# Designing a minibinder for a HAD family hydrolase

Our target is a HAD family hydrolase from Xanthomonadales, or possibly one domain of it.

Target sequence: MTSGLPAVRAPFRDPSAGLGAQPVGAPARALFLDRDGIINIDHGYVHRPESTELVPGIVELVASARDLGYLPIVVTNQAGIGRGLYSEDEFLAYTAWLHRYFRDAGAPLVATYYCPHHPVAGRGEYLVQCGCRKPAPGMFLRAISEYSLDARTSAMIGDKQSDIEAGRAAGVDNVLLAGSNDVKDISLAWLAGINGGSR

Starting binder: QYRILSPAEKEELIDRLVPLMLAPGDTAGLSKEELYFKKEFNAAKAATGKPAREVIAALLARMDNPDVYDLYQDSLRRQ

The two are predicted to dock like this:
């Protein structure tokens, strides 16, 4: 039993993203992405469209990942919720907007998993040392289970060591620590290089 | 609201955290954020045996930006 710790939040799933990019008969694989610093520039508690600045090249990275057969899945710590700065409903509305933006740009995101908790600054039910806040692997583990992913062939790109640790703890072997303003060319070349596995 | 610390500000924060993390037994006046960080520091120091500055730098590199900013703000209040 997992009593005593809160369940990992159900993700925002994009019903229009589709899973048809996956090869028939092969295990599914994901490209896991942090949000703040990887998808959007981290301007501080970004949760509104008018505050959103995308990282240069991220749309192209996501589109390329889908062409290579990866499911793009966002995994994000969102302690602004637990701190009372915006609600889960406000976060989910923003996330729906972000997913629509990527879908309309030809680069659909499949889902966004998020952790609203903080072990110190959380308010009420959010004040907890949970199993989902990175570097804990809970969001990754839930995604792997729900999408039947092969963690070993999945990939993770994040800008914090906690992203790398969370992915590794979930069995994701292909991890990249990347800065937000240098992701495009380095991340694309890296992803293409791991995709084949063999020469 | 928070922002990302510059490299110089991170070094400044590390410098201020070293004596707080190494102080024996006395937690008086530490913020909740500093107390939590000290617990993490003690565990990581014990597990790795590395110099305090290295342990602190590694912990900061794992943390979310608002958490780092909170520690920085707390450190400024001690001046």
């Amino acid at each position: 039993m997992t009593s005593g710790l809160p369940a990992v939040r159900a993700p925002f799933r994009d019903p229009s993203a589709g899973l048809g990019a996956q090869p028939v008969g092969a295990p599914a694989r994901a490209l896991f992405l942090d949000r703040d610093g990887i998808i959007n520039i981290d301007h501080g508690y970004v949760h509104r469209p008018e505050s959103t600045e995308l990282v240069p090249g991220i749309v192209e990275l996501v589109a390329s990942a889908r062409d290579l057969g990866y499911l793009p899945i966002v995994v994000t710590n969102q302690a602004g919720i637990g701190r009372g700065l915006y609600s889960e409903d406000e976060f989910l509305a923003y996330t729906a907007w972000l997913h629509r933006y990527f879908r309309d740009a030809g680069a659909p995101l499949v889902a966004t998993y998020y952790c609203p908790h903080h072990p110190v600054a959380g308010r009420g039910e959010y004040l907890v040392q949970c199993g989902c806040r990175k570097p804990a692997p809970g969001m990754f583990l839930r995604a792997i289970s729900e999408y039947s992913l092969d963690a070993r062939t999945s990939a993770m790109i994040g800008d914090k060591q906690s992203d790398i640790e969370a992915g590794r703890a979930a069995g994701v072997d292909n991890v990249l620590l990347a800065g937000s303003n240098d992701v495009k060319d380095i991340s694309l070349a890296w992803l293409a290089g791991i995709n084949g596995g063999s020469r | 609201q928070y922002r990302i610390l510059s490299p110089a500000e991170k070094e400044e924060l590390i410098d201020r955290l070293v004596p707080l993390m190494l102080a024996p037994g006395d937690t008086a006046g530490l913020s909740k954020e500093e107390l939590y960080f000290k617990k993490e520091f003690n565990a990581a120091k014990a597990a790795t045996g590395k110099p305090a500055r290295e342990v602190i730098a590694a912990l900061l590199a794992r943390m979310d930006n608002p958490d780092v900013y909170d520690l920085y703000q707390d450190s400024l209040r001690r001046q």

Every structure and outcome we discuss is computed, not measured by experiment.

## 1. Glutamine at position 64

We begin with glutamine in place of the binder's Asp64, a loop residue that hydrogen-bonds to the target's Asn77 and forms a salt bridge with its Arg133.

Relative to the running best, for now the starting binder, this swap weakens the predicted association, so we leave it behind. Gln64 gives up both partners and hydrogen-bonds to the target's Ser162 instead. A neutral amide probably cannot make up for the lost charge pair.

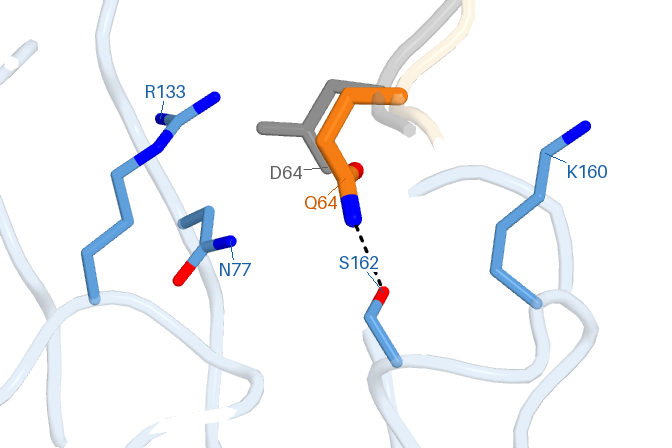
Glutamine in place of Asp64 near the target's Asn77, Arg133 and Ser162, with the old side chain gray, the new one orange and target residues blue. Throughout, dashed lines are the polar contacts of just the one model drawn; some don't hold up in repeat predictions, and the text doesn't count them.

## 2. Glutamate at positions 64 and 67

What if we keep the charge and add length? This candidate has glutamate in place of both Asp64 and Asp67. In the binder's fourth helix, Asp67 forms salt bridges with the target's Arg83 and Arg133, and rests against His118, hydrogen-bonding to it.

Following these swaps, the target is expected to be bound far worse, and we keep neither. Glu64 holds Asn77 but loses Arg133 and sits near the target's like-charged Asp163. Glu67 loses Arg83, and the binder's Glu33 leaves the target's Val120. The site seems to suit aspartate's shorter reach, though we cannot divide the blame.

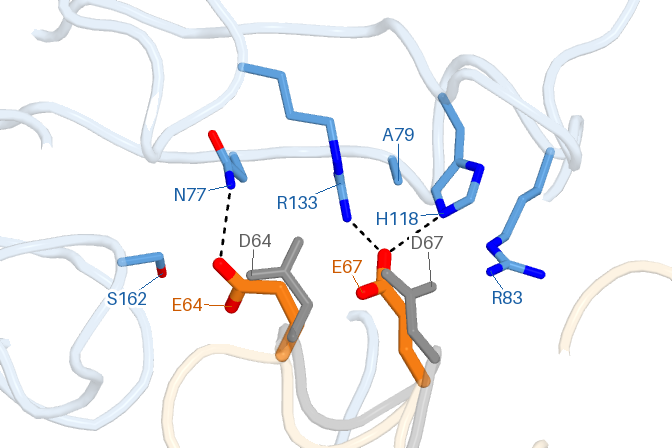
Glutamates in place of Asp64 and Asp67, with the target's Asn77, Arg83, His118 and Arg133.

## 3. Tyrosine at position 61

Now take tyrosine in place of Ala61, in the binder's third helix. The alanine's backbone hydrogen-bonds to the backbone of the target's Gln161.

Under this swap, predicted affinity goes down, so alanine stays. The ring lies against the target's Gln161 and Leu177, but the backbone bond disappears, and the binder's Arg62 no longer nestles against the target's Glu165. The bulk may disturb the close fit of this helix.

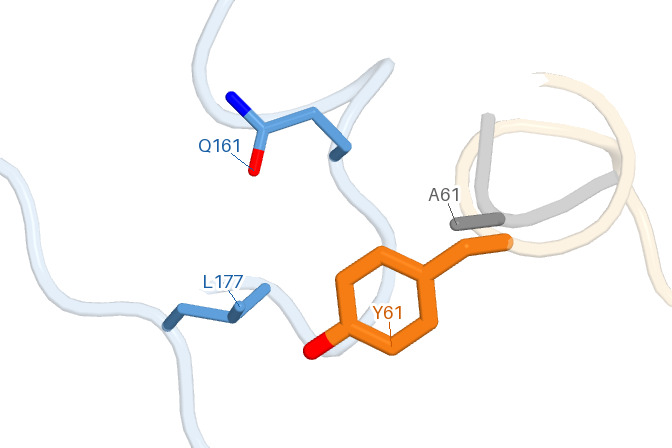
Tyrosine in place of Ala61, beside the target's Gln161 and Leu177.

## 4. Valine at position 67

Here we have valine in place of Asp67, the binder's link to the target's Arg83, His118 and Arg133.

The modelled interface is likely worse than that of the running best, and we set it aside. Val67 makes no lasting contact, and the binder sits differently on the target. Valine offers neither charge nor side-chain hydrogen bonds, which suggests that the aspartate helps fix the binder's position.

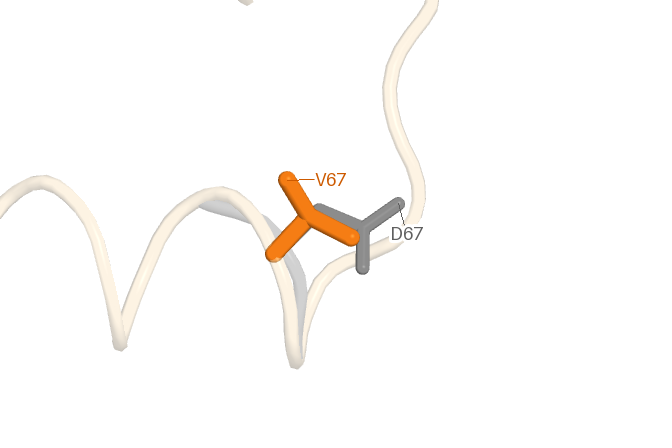
Valine in place of Asp67, with the old binder laid onto the new pose.

## 5. Positions 10, 30, 40 and 70

This binder carries glutamine in place of Lys10 and Glu40, methionine in place of Leu30, and glutamate in place of Asp70. Only Asp70, in the fourth helix, has a steady partner: a salt bridge to the target's Arg83.

Relative to the running best, the set greatly weakens the predicted association and is dropped. The binder cannot be placed reliably, so we have no new contacts to read. Lengthening Asp70 is a suspect, but the other swaps could affect the binder's fold.

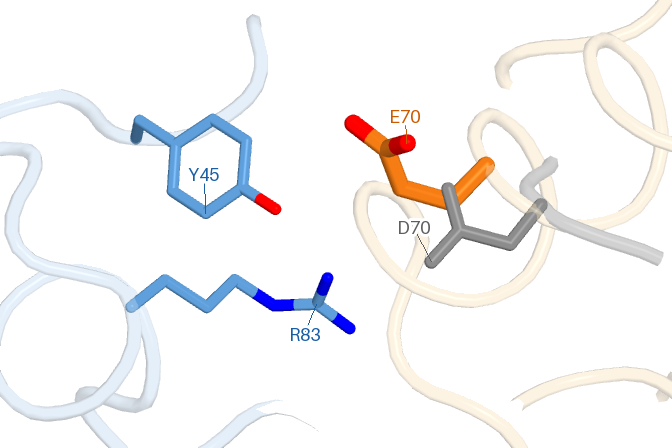
Glutamate in place of Asp70, near the target's Tyr45 and Arg83.

## 6. Positions 1, 4, 33 and 70

Consider methionine in place of Gln1, valine in place of Ile4 and Asp70, and tyrosine in place of Glu33. In the binder's opening loop, Gln1 hydrogen-bonds to the backbone of the target's Gly44, and Ile4 grazes its Asp42. Glu33, in the second helix, leans on the target's Val120, while Asp70 pairs with Arg83.

Following these swaps, the target is predicted to be bound far worse, and we discard them. No dependable arrangement emerges. Removing the charge facing Arg83 may contribute, but that swap is not isolated.

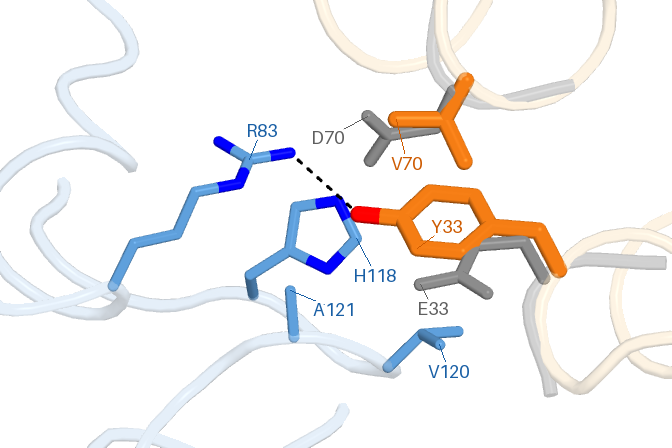
Tyrosine in place of Glu33 and valine in place of Asp70, with the target's Arg83, His118 and Val120.

## 7. Positions 32, 62, 64 and 66

Next come tryptophan in place of Lys32, threonine in place of Arg62, glutamine in place of Asp64 and tyrosine in place of Pro66. On the target, Lys32 brushes Val120, Asp64 holds Asn77 and Arg133, and Pro66 rests on Tyr45. Arg62 lies along Gln161, forms a salt bridge with Glu165 and makes a backbone hydrogen bond with Ser162.

Under these swaps, computed affinity falls sharply, so none is kept. The binder's placement is uncertain. Gln64 was already unfavorable alone, and removing the arginine's charge plausibly compounds that.

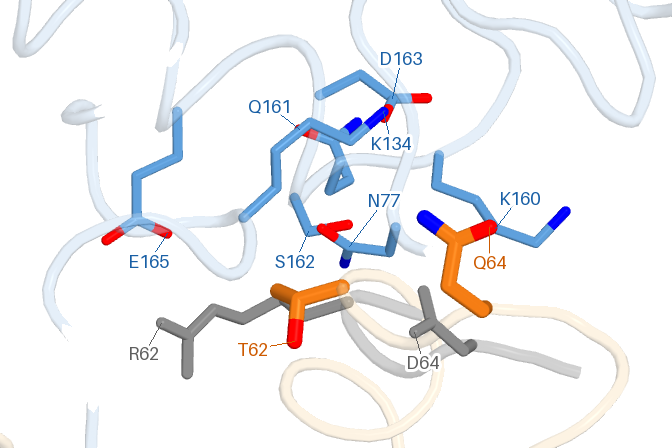
Threonine in place of Arg62 and glutamine in place of Asp64, with the target's Asn77, Gln161, Ser162 and Glu165.

## 8. Positions 1, 4, 33 and 65

This candidate has methionine in place of Gln1 and Ile4, valine in place of Glu33 and phenylalanine in place of Asn65. The first three meet the target's Gly44, Asp42 and Val120, respectively. Asn65, in the fourth helix, hydrogen-bonds to the target's Asp42 and Lys160.

The modelled interface is likely far worse, and the running best stands. We get no trustworthy pose. A phenyl ring cannot replace an amide's hydrogen bonds to charged partners, which is one possible cause among several.

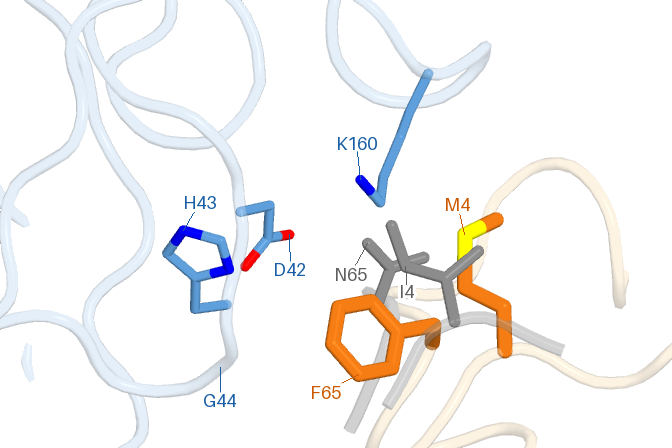
Phenylalanine in place of Asn65 and methionine in place of Ile4, with the target's Asp42, Gly44 and Lys160.

## 9. Positions 1, 33, 61 and 64

Now we have methionine in place of Gln1 and Glu33, tyrosine in place of Ala61 and leucine in place of Asp64. The old residues meet the target at Gly44, Val120, Gln161 and, for the aspartate, Asn77 and Arg133.

Relative to the running best, this greatly weakens the predicted association, and we move on without it. The complex cannot be modelled with confidence. Tyr61 was unfavorable alone, and leucine probably suits Asp64's polar surroundings poorly.

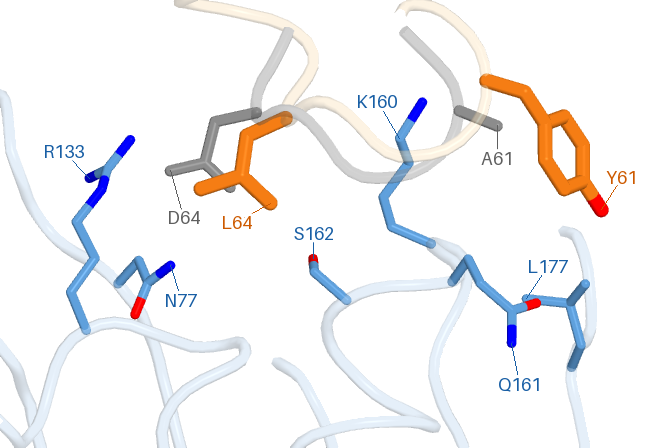
Leucine in place of Asp64 and tyrosine in place of Ala61, with the target's Asn77, Arg133, Gln161 and Leu177.

## 10. Positions 26 and 33

Take serine in place of Asp26 and methionine in place of Glu33. Asp26 sits in a binder loop with no regular partner, while Glu33 leans on the target's Val120.

Following these swaps, the target is expected to be bound better, and this becomes the running best. Ser26 stays out of contact, and Met33 rests on Val120. The binder's Tyr2 also shifts from the target's Asp42 toward His43. An uncharged side chain may suit the nonpolar valine better, but either swap could be responsible.

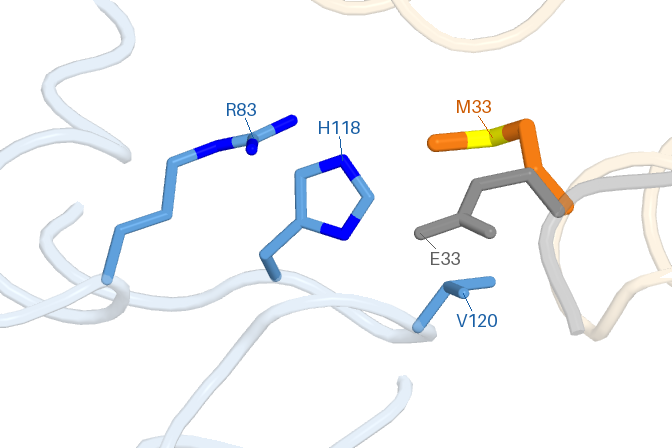
Methionine in place of Glu33, with the target's Arg83, His118 and Val120.

## 11. Positions 2, 32, 36 and 67

Building on Ser26 and Met33, we try methionine in place of Tyr2, glutamine in place of Lys32 and Asp67, and tryptophan in place of Tyr36. On the target, Tyr2 touches His43 and Gly44, Lys32 skims Val120, and Tyr36, in the second helix, covers Pro119 and Val120. Asp67 holds Arg83, His118 and Arg133.

Under these swaps, predicted affinity drops steeply, and we keep none. The binder finds no convincing position. Neutralizing Asp67 is a reasonable suspect, given the result with valine.

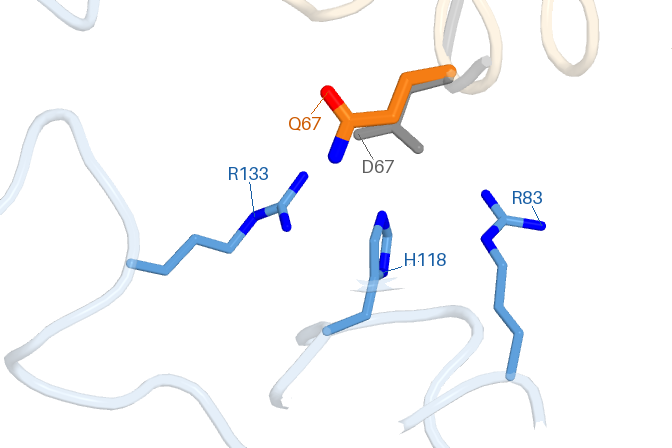
Glutamine in place of Asp67, laid onto the earlier design's pose, with the target's Arg83, His118 and Arg133.

## 12. Positions 2, 36, 63 and 64

Here are histidine in place of Tyr2, phenylalanine in place of Tyr36, leucine in place of Met63 and glutamate in place of Asp64. Met63, in a loop, just reaches the target's Lys160. The tyrosines meet His43 and Gly44, and Pro119 and Val120, respectively, while Asp64 holds Asn77 and Arg133.

The modelled interface is likely worse, so the running best stays. Phe36 and Leu63 preserve their contacts, while His2 keeps only Gly44. Glu64 retains Asn77 but again misses Arg133, and that recurring loss may explain part of the decline.

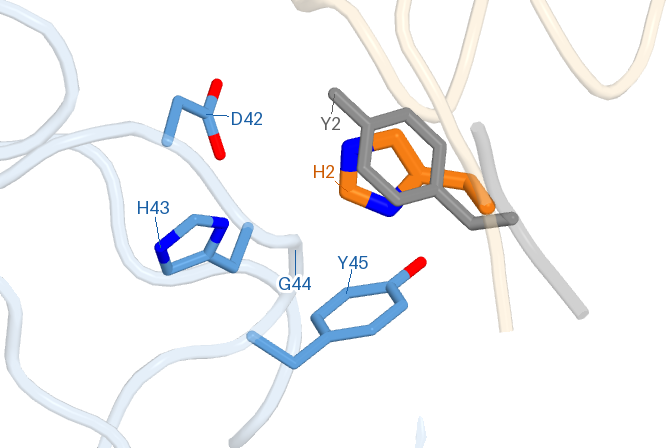
Histidine in place of Tyr2, beside the target's Asp42, His43, Gly44 and Tyr45.

## 13. Positions 2 and 61

This candidate has phenylalanine in place of Tyr2, which touches the target's His43 and Gly44, and glutamate in place of Ala61, now only grazing its Lys160 and Gln161.

Relative to the running best, the pair leaves the predicted association about the same and is not adopted. Phe2 keeps only Gly44, while Glu61 makes the backbone hydrogen bond to Gln161. Both swaps may be tolerated, or their effects may cancel.

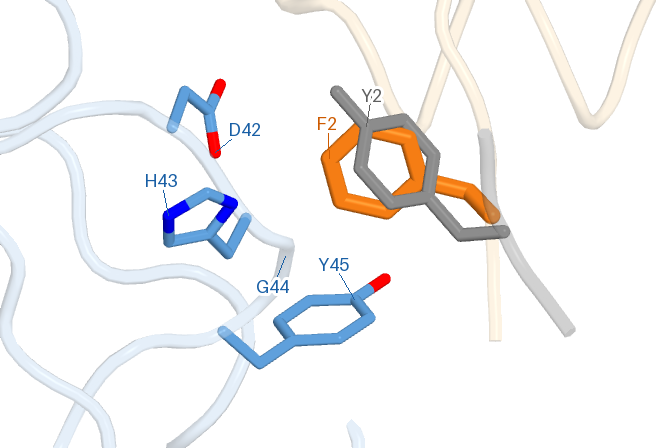
Phenylalanine in place of Tyr2, beside the target's Asp42, His43, Gly44 and Tyr45.

## 14. Asparagine at position 33

Now consider asparagine in place of Met33, the binder residue resting on the target's Val120.

Following this swap, the target is predicted to be bound better, giving us a new running best. Asn33 only brushes Val120, and the binder's Tyr2 moves from the target's His43 back to Asp42. These contacts do not clearly explain the gain, but they suggest that close packing at position 33 is not essential.

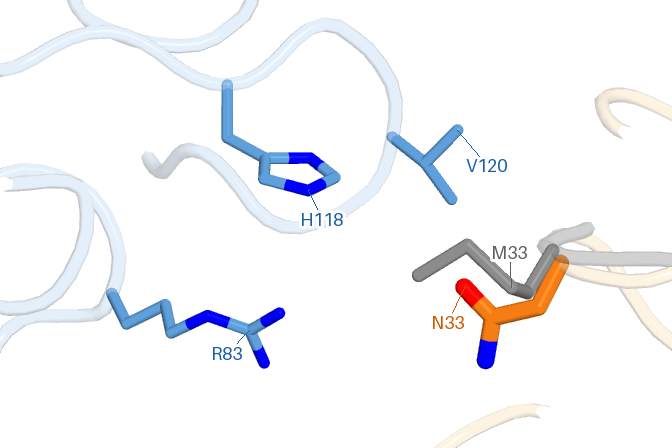
Asparagine in place of Met33, with the target's Arg83, His118 and Val120.

## 15. Positions 18, 33, 47 and 66

From there we take leucine in place of Val18, methionine in place of Asn33, arginine in place of Ala47 and aspartate in place of Pro66. Val18 and Ala47, in the binder's first and second helices, have no steady partners. Asn33 brushes the target's Val120, and Pro66, in the fourth helix, rests on its Tyr45.

Under these swaps, predicted affinity goes up, and we carry all four forward. Leu18 and Arg47 stay out of contact, and Met33 settles back on Val120. Asp66 still lies against Tyr45, now hydrogen-bonds to it, and adds a salt bridge to the target's Arg83. That complementary charge is a plausible explanation, although no candidate tests it alone.

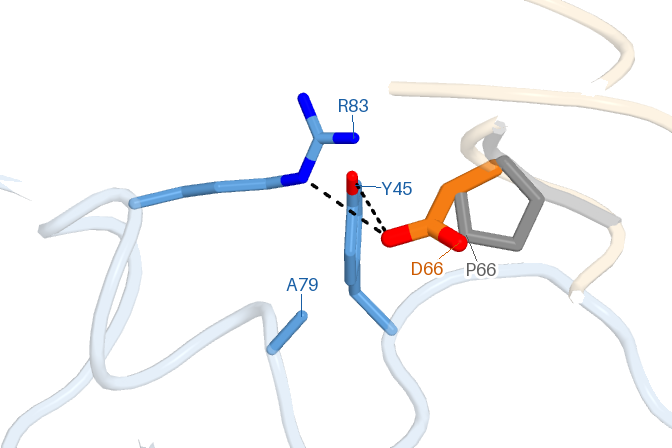
Aspartate in place of Pro66, with the target's Tyr45, Ala79 and Arg83.

## 16. Positions 48 and 52

Take serine in place of Thr48 and proline in place of Ala52, in the binder's second and third helices. Neither old residue has a consistent target contact.

The modelled interface is likely about equal to that of the running best, which we retain. The new residues also stay clear of the target, which probably explains why little changes.

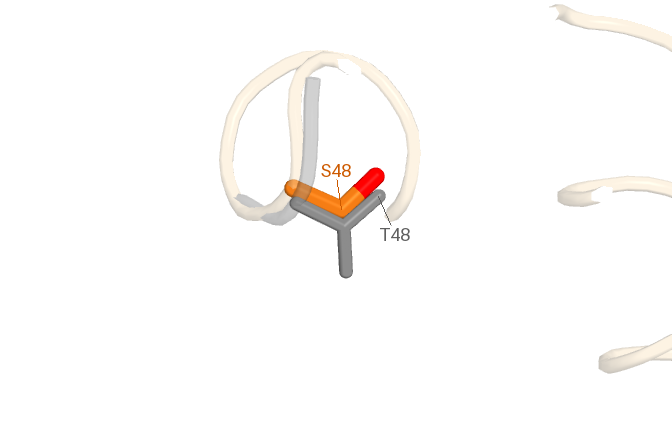
Serine in place of Thr48, with no target residue close enough to be drawn.

## What this target wants from a binder

Our best design overall is candidate 15, which differs from the start by Leu18, Ser26, Met33, Arg47 and Asp66. It is predicted to bind far better than the starting design, with a confidently modelled interface.

Final sequence: QYRILSPAEKEELIDRLLPLMLAPGSTAGLSKMELYFKKEFNAAKARTGKPAREVIAALLARMDNDDVYDLYQDSLRRQ

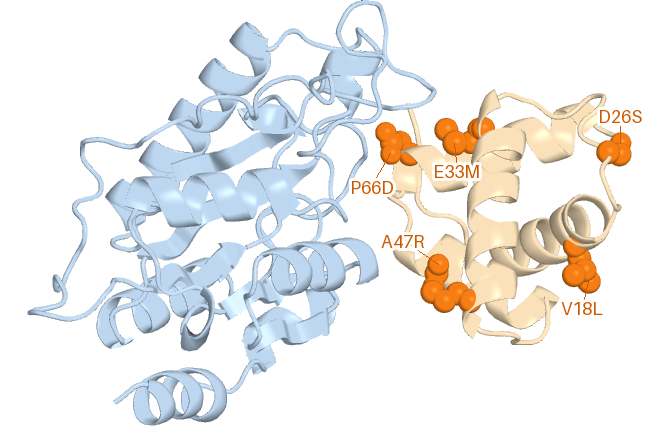
The whole final complex, with the target pale blue, the binder pale orange and side chains that differ from the start as orange spheres.

The predictions favor a cluster of short acidic side chains in and just before the binder's fourth helix. Asp64 and Asp67 face the target's Arg133, with hydrogen bonds to Asn77 and His118, respectively, while Asp66, Asp67 and Asp70 surround its Arg83. The evidence is firmest at 64 and 67, where single swaps lower predicted affinity.

Around that cluster, the favored design keeps an amide, Asn65, for the target's Asp42 and Lys160, and a positive charge, Arg62, for its Glu165. Binder Gln1 and Tyr2 meet the target loop from Asp42 to Tyr45, and the ring of Tyr36 covers Pro119 and Val120. These preferences rest on contacts and combined swaps, so they are less certain. Position 33 accepts methionine or asparagine, with asparagine ahead in the direct comparison.

The predictions argue against a bulky ring at 61, against neutralizing or lengthening the aspartates at 64, 67 and, more tentatively, 70, and against trading this polar network for hydrophobic side chains.